Side-chain changes in a nanobody directed at pyridoxal kinase

The binder covers a largely helical surface of a gammaproteobacterial pyridoxal kinase, where charged and polar side chains lie beside exposed hydrophobic ones. All structures and binding outcomes described here are computed, and none has been measured.

Target sequence: MSRRAWSHFFVDDAIQLADMMGPNLYELGVLTGRQLRSFDEVVEAARQLVSWGVKKVLVKHLGDCSRDKQAFEMLLVTPEQTLHIARPLYTFAKMPVGVGDLICSVMLASLLNGYEDKQALERTTSVVDAVMRLTKEHDSYELRLIDARHQIMDPQVRYQATVI

Starting nanobody, numbered sequentially rather than by an antibody scheme: QVQLQESGGGLVQAGGSLRLSCAASGNPYDLRLMGWYRQAPGKEREFVAAINIDGRTGYADSVKGRFTISRDNAKNTVYLQMNSLKPEDTAVYYCASILRGYWGQGTQVTVSS

Folding the sequences together gives this model.
């Protein structure tokens, strides 16, 4: 009998279509058998998953392993490159539910629409930033997806990914 | 739904060998990347070995050269050959579908000195 070892937020069908894993920091550590205490250790763990045959690894939030503790940072790792991106970190009295799902959904949609990895990551980051900003402005515990619908459908790219 | 059943654990003297098996079933895509993890008493679960559908493998440093992961894709079975066993290899060993994040029930391996 099998049991789930980590979050249900891997979008299983979507992951199959894009050959992408979207672990958070805890999941990445469990999957690779590593204690992740620094930015470099996160990069190495994500690259290890790729070396095992995973085609894309999106690390959805570097948290305490971020280069900038005031930023929300992500990595997208493939056999060809490692991309890093950062946006402002927003703080909430209660963290809104579904941020990880939003990240994966926008990233997957961008890839399936034919955007290359760098562009897809930049679009995803900009969409999520717009949603989080509006959610913060409304002092809401729920993601303000309807209020952000135009930014979701036609994002203004505001953040650039870098190859590292 | 992934189903994973481990077998082959037991008691063995240091220096001995065991072969673990994992019978897997489920969506073929979910079985493409399989692995073994272990958990010793009082410790966190740790990675042991992984194998993808194409036969590429990865190992934890603590088991390199002693353990070999393999798979039989026709039978959907993953194996872990454990040689030169040490008391510190004592743990419950779990088969995993890495892409889906599922584990089996585990099989106990005990290595006596």

At the start, binder L33, F47, A50 and N52 surround target W52, and binder Y37 meets target L31. Binder Y29 reaches target Q16 and D19, while binder R100 pairs with target D12. Each step is compared with the parent, the best design up to that point. All changes are in the binder.

Step 1. Predicted affinity for the G101L variant stays about the same. This CDR3 glycine only grazes target R4, A5 and W6, whereas leucine rests against target E27 and L31. The pose shifts, and binder Y102 and W103 lose their packing with target R4 and W6, so gains and losses may cancel. The parent is retained.

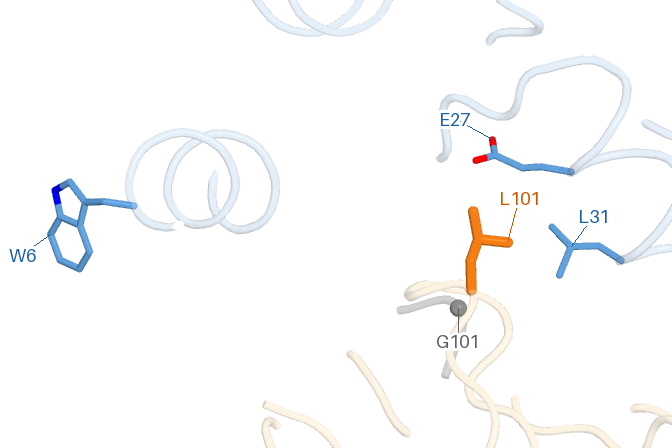
G101L near target W6, E27 and L31, with the old side chain gray, the new one orange and target residues blue. The close-ups each come from a single predicted structure, whose polar contacts are dashed; the description keeps to bonds found in a majority of the models.

Step 2. R100Y, placed in the parent, shifts predicted binding unfavorably. The CDR3 arginine forms a salt bridge with target D12, which neutral tyrosine cannot reproduce. The variant has no reliable pose, leaving the cause uncertain, and is dropped.

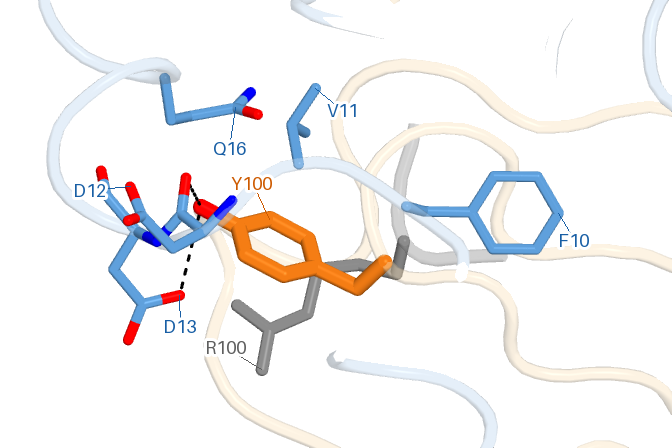
R100Y beside target V11, D12, D13 and Q16.

Step 3. For D30Y, the computed affinity call is sharply up. The CDR1 aspartate skims target Q16, and tyrosine lightly touches target D12, D13 and Q16. Such faint contacts do not explain the size of the gain, although removing a negative charge near two target aspartates plausibly helps. D30Y is carried forward.

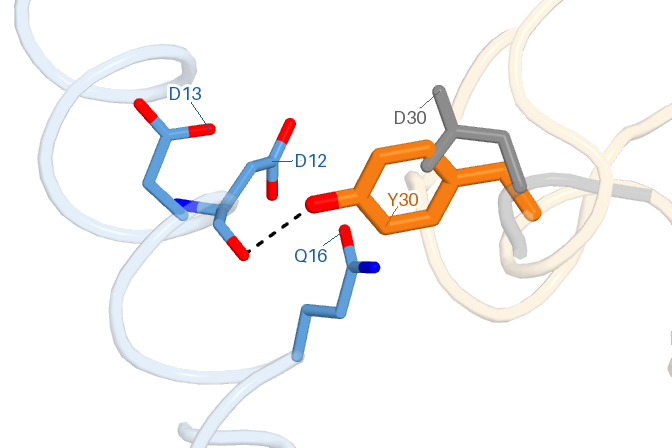
D30Y beside target D12, D13 and Q16.

Step 4. Predicted affinity for the R56T variant falls steeply. The CDR2 arginine only brushes target S51, W52 and G53, and with threonine no dependable pose emerges. A short, branched side chain may cover this helix end poorly, but the contacts offer little explanation. R56 stays.

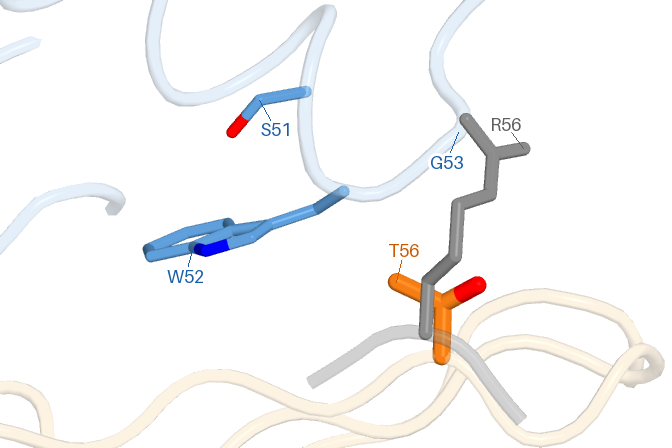
R56T near target S51, W52 and G53.

Step 5. Y29F and R100V together shift modelled binding strongly for the worse. Phenylalanine lacks the hydroxyl with which CDR1 Y29 can hydrogen-bond to target D19. Valine replaces an arginine that, in this parent, only grazes target D12. The variant cannot be placed with confidence, and neither change can be singled out. Both are discarded.

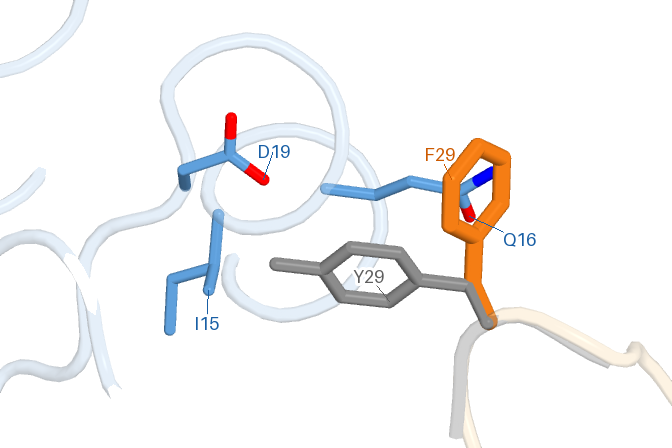
Y29F, overlaid on the earlier design's pose, with target I15, Q16 and D19.

Step 6. For Y30D with R100A, the computed affinity call is sharply down. Both original residues lightly touch target D12, and no reliable pose remains without them. Restoring a negative charge while removing a positive one probably suits this acidic patch badly, though the two effects are not separated. The parent stands.

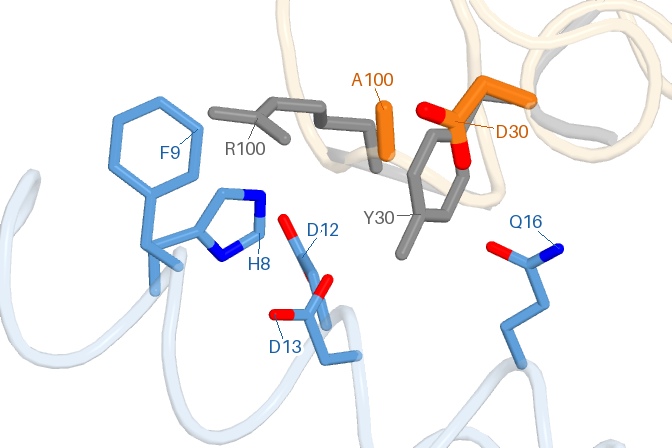
Y30D and R100A, overlaid on the earlier design's pose, near target H8, D12, D13 and Q16.

Step 7. Predicted affinity for the variant carrying N27L and Y29T goes down. In CDR1, N27 hydrogen-bonds to target Q16, while leucine makes no lasting contact. T29 still lies against target Q16 but loses the tyrosine's hydrogen bond to D19. Either missing bond could contribute, and neither change is kept.

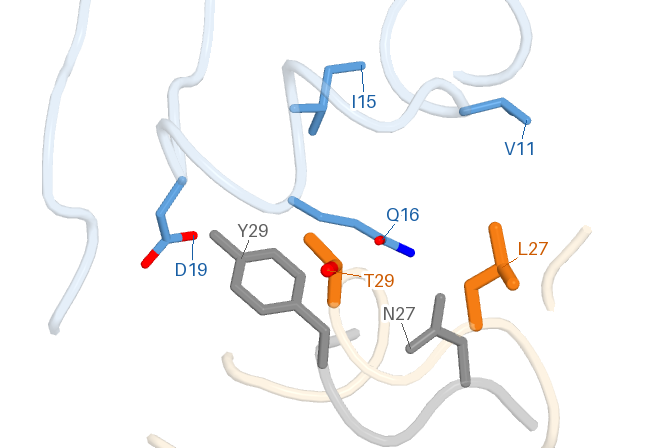
N27L and Y29T near target I15, Q16 and D19.

Step 8. R56F and G101V, introduced together, shift predicted binding favorably. F56 lies against target S51 and W52, which arginine only brushed. V101 meets target L31, where glycine had only grazed target R4. The pose shifts, and binder I98 and L99 gain packing with target L31 and V54, respectively. Wider hydrophobic burial is a likely reason, but neither change can be credited alone. Both enter the parent.

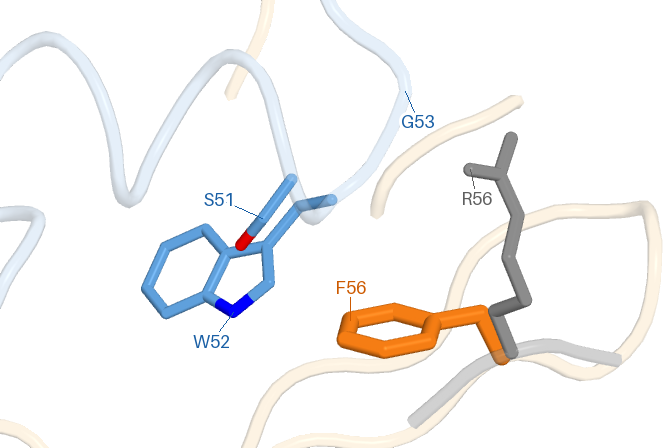
R56F beside target S51, W52 and G53.

Step 9. For F56R with R100F, the computed affinity call is sharply down. The first change removes the ring lying against target S51 and W52. The second removes an arginine that now runs along target V11 and I15 and forms a salt bridge with D12. With no trustworthy pose, the loss cannot be apportioned. The pair is rejected.

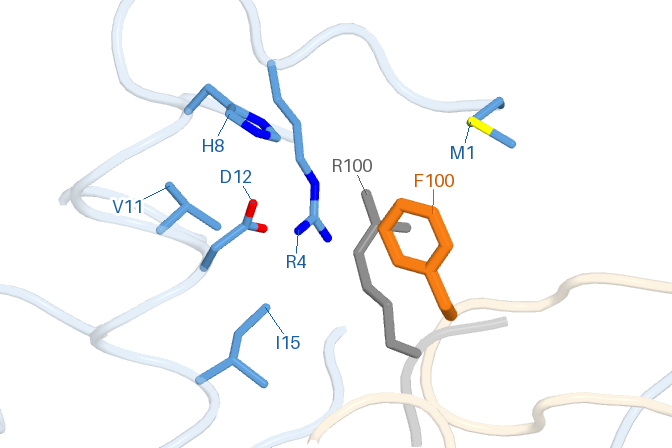
R100F near target H8, V11, D12 and I15.

Step 10. Predicted affinity for the R100I variant is essentially unchanged. Isoleucine gives up the salt bridge with target D12 and the contact with I15, but sits against target H8 and V11. Binder L99 also picks up target I15. Nonpolar packing can apparently compensate for the charge pair. The parent keeps R100.

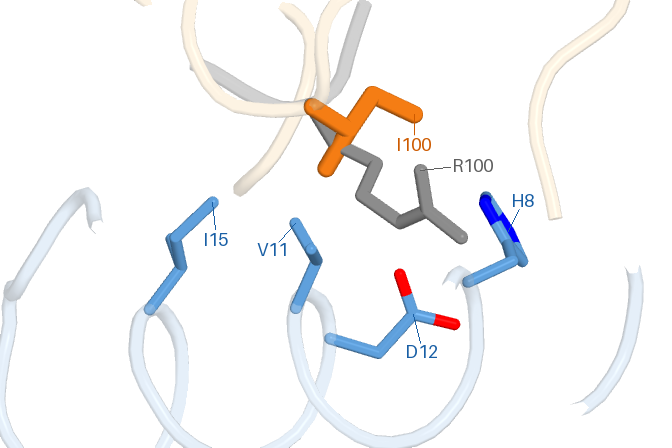
R100I among target H8, V11, D12 and I15.

Step 11. R100V, placed alone in the parent, shifts modelled binding unfavorably. Binder L99 again gains target I15, but valine only skims target H8 and D12. One carbon smaller than isoleucine, it seems to lose the arginine's salt bridge and packing without supplying enough in return. It is not adopted.

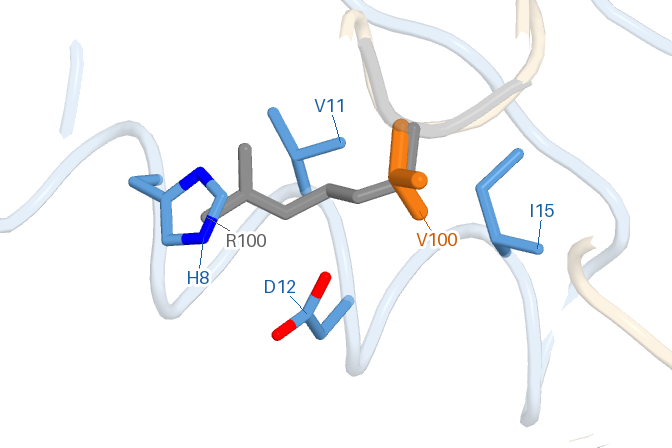
R100V among target H8, V11, D12 and I15.

Step 12. For Y29W with Y30F, the computed affinity call is sharply down. In the parent, both tyrosines lie against target I15 and Q16, with Y29 hydrogen-bonded to target D19 and Y30 to D12 and Q16. W29 still touches Q16, and F30 touches D12, I15 and Q16, but the hydrogen bonds are gone. Aromatic bulk alone appears insufficient, although the individual effects are unresolved. Both tyrosines stay.

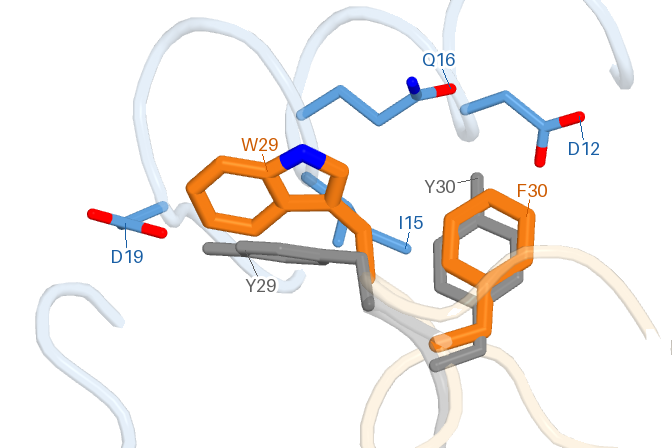
Y29W and Y30F beside target D12, I15, Q16 and D19.

Step 13. Predicted affinity for the I98L variant drops markedly. Both isomers contact target L31 and W52 from CDR3, so the contacts do not account for the result. Branching closer to the backbone may let isoleucine fit better or steady the loop. I98 is retained.

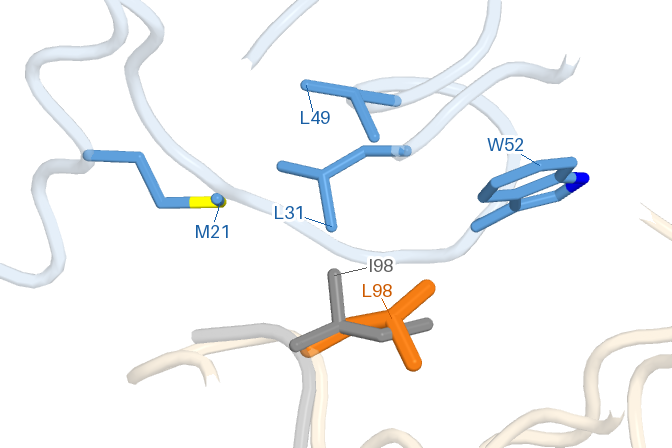
I98L near target M21, L31, L49 and W52.

Step 14. Y29E and L99I together shift predicted binding unfavorably. Glutamate puts a negative charge close to target D19, formerly the tyrosine's hydrogen-bond partner. I99 only grazes target M21 and V54, against which leucine sat firmly. Binder Y37 gains target V30, but binder W103 loses it, and I98 loses target W52. Repulsion and looser packing may both contribute. The parent is unchanged.

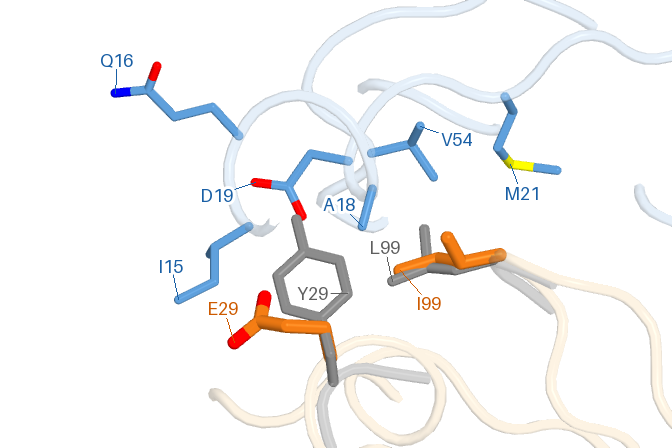
Y29E and L99I near target I15, Q16, D19, M21 and V54.

Step 15. For L33F, the computed affinity call is sharply down. The CDR1 leucine rests against target W52, and the phenylalanine variant yields no credible pose. The larger, rigid ring may not fit among the binder residues already surrounding that tryptophan. L33 stays.

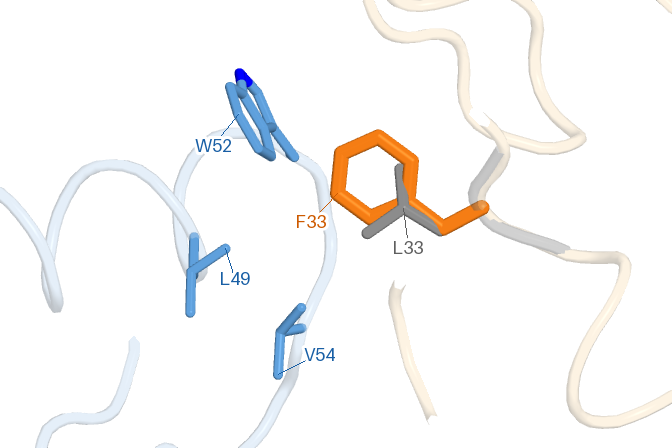
L33F, overlaid on the earlier design's pose, with target L49, W52 and V54.

Step 16. Predicted affinity for the Y29D variant falls steeply. Aspartate holds none of the tyrosine's contacts with target I15, Q16 and D19. The pose shifts, and binder I98 and L99 lose target W52 and V54, respectively. This isolated change suggests that Y29 helps anchor the binder and that a short acid is a poor substitute near target D19. It is discarded.

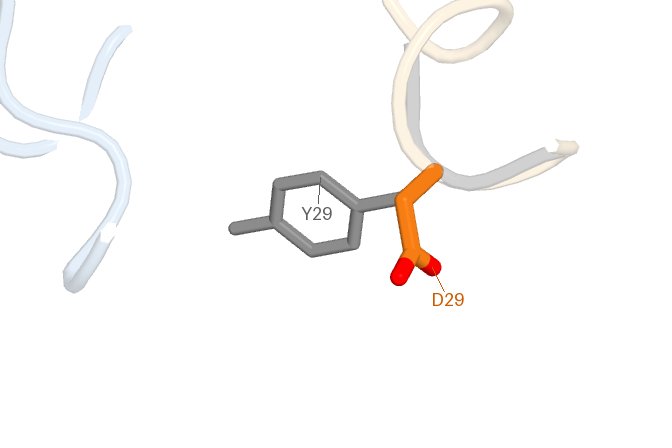
Y29D, with the old binder overlaid on the new pose and no target residue close enough to be drawn.

Step 17. G58D, placed in the parent, shifts modelled binding favorably. The CDR2 glycine scarcely reaches target W52, whereas aspartate both lies against it and hydrogen-bonds to it, plausibly through the indole NH. This gain appears to outweigh the loss of contact between binder F56 and target S51. G58D is kept.

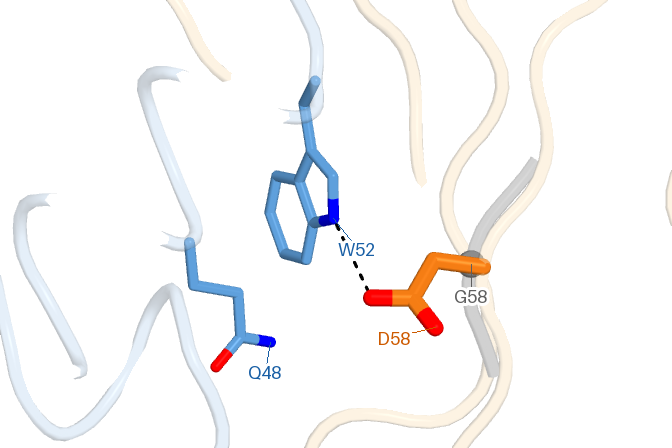
G58D beside target Q48 and W52.

The best design overall carries D30Y, R56F, G58D and G101V. Its predicted binding is far better than that of the starting nanobody, and its interface is modelled with confidence.

Final sequence: QVQLQESGGGLVQAGGSLRLSCAASGNPYYLRLMGWYRQAPGKEREFVAAINIDGFTDYADSVKGRFTISRDNAKNTVYLQMNSLKPEDTAVYYCASILRVYWGQGTQVTVSS

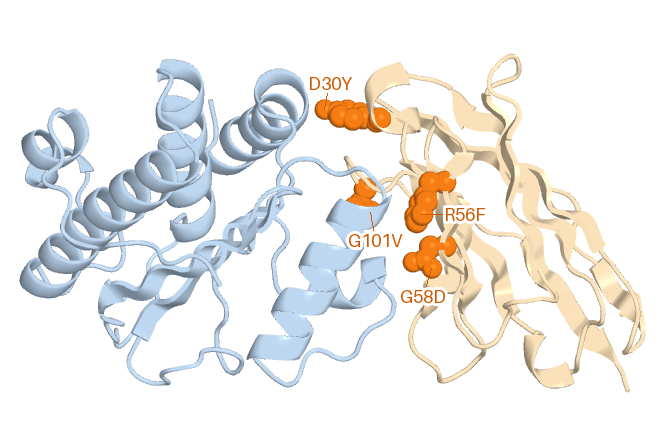
The final complex, with the target pale blue, the binder pale orange and side chains that differ from the start as orange spheres.

The predictions favor a binder that encloses target W52 and the hydrophobic surface nearby. Binder L33, F47, A50, F56 and I98 supply nonpolar contact with the tryptophan, while N52 hydrogen-bonds to its backbone and D58 adds a further hydrogen bond. Binder Y37, I98 and V101 cover target L31, L99 covers M21 and V54, and W103 covers V30. Shape appears to matter here, with leucine preferred to phenylalanine at binder position 33, isoleucine to leucine at 98, and arginine to threonine at 56, where phenylalanine succeeds in combination with V101.

Along target D12, I15, Q16 and D19, the predictions favor tyrosines at binder positions 29 and 30, which combine ring packing with hydrogen bonding. Position 100 does about equally well with arginine, which pairs with target D12, or isoleucine, which meets H8 and V11, and less well with valine or tyrosine. The models argue against acids at positions 29 and 30, near the target's own aspartates, and against giving up both tyrosine hydroxyls for purely aromatic contact.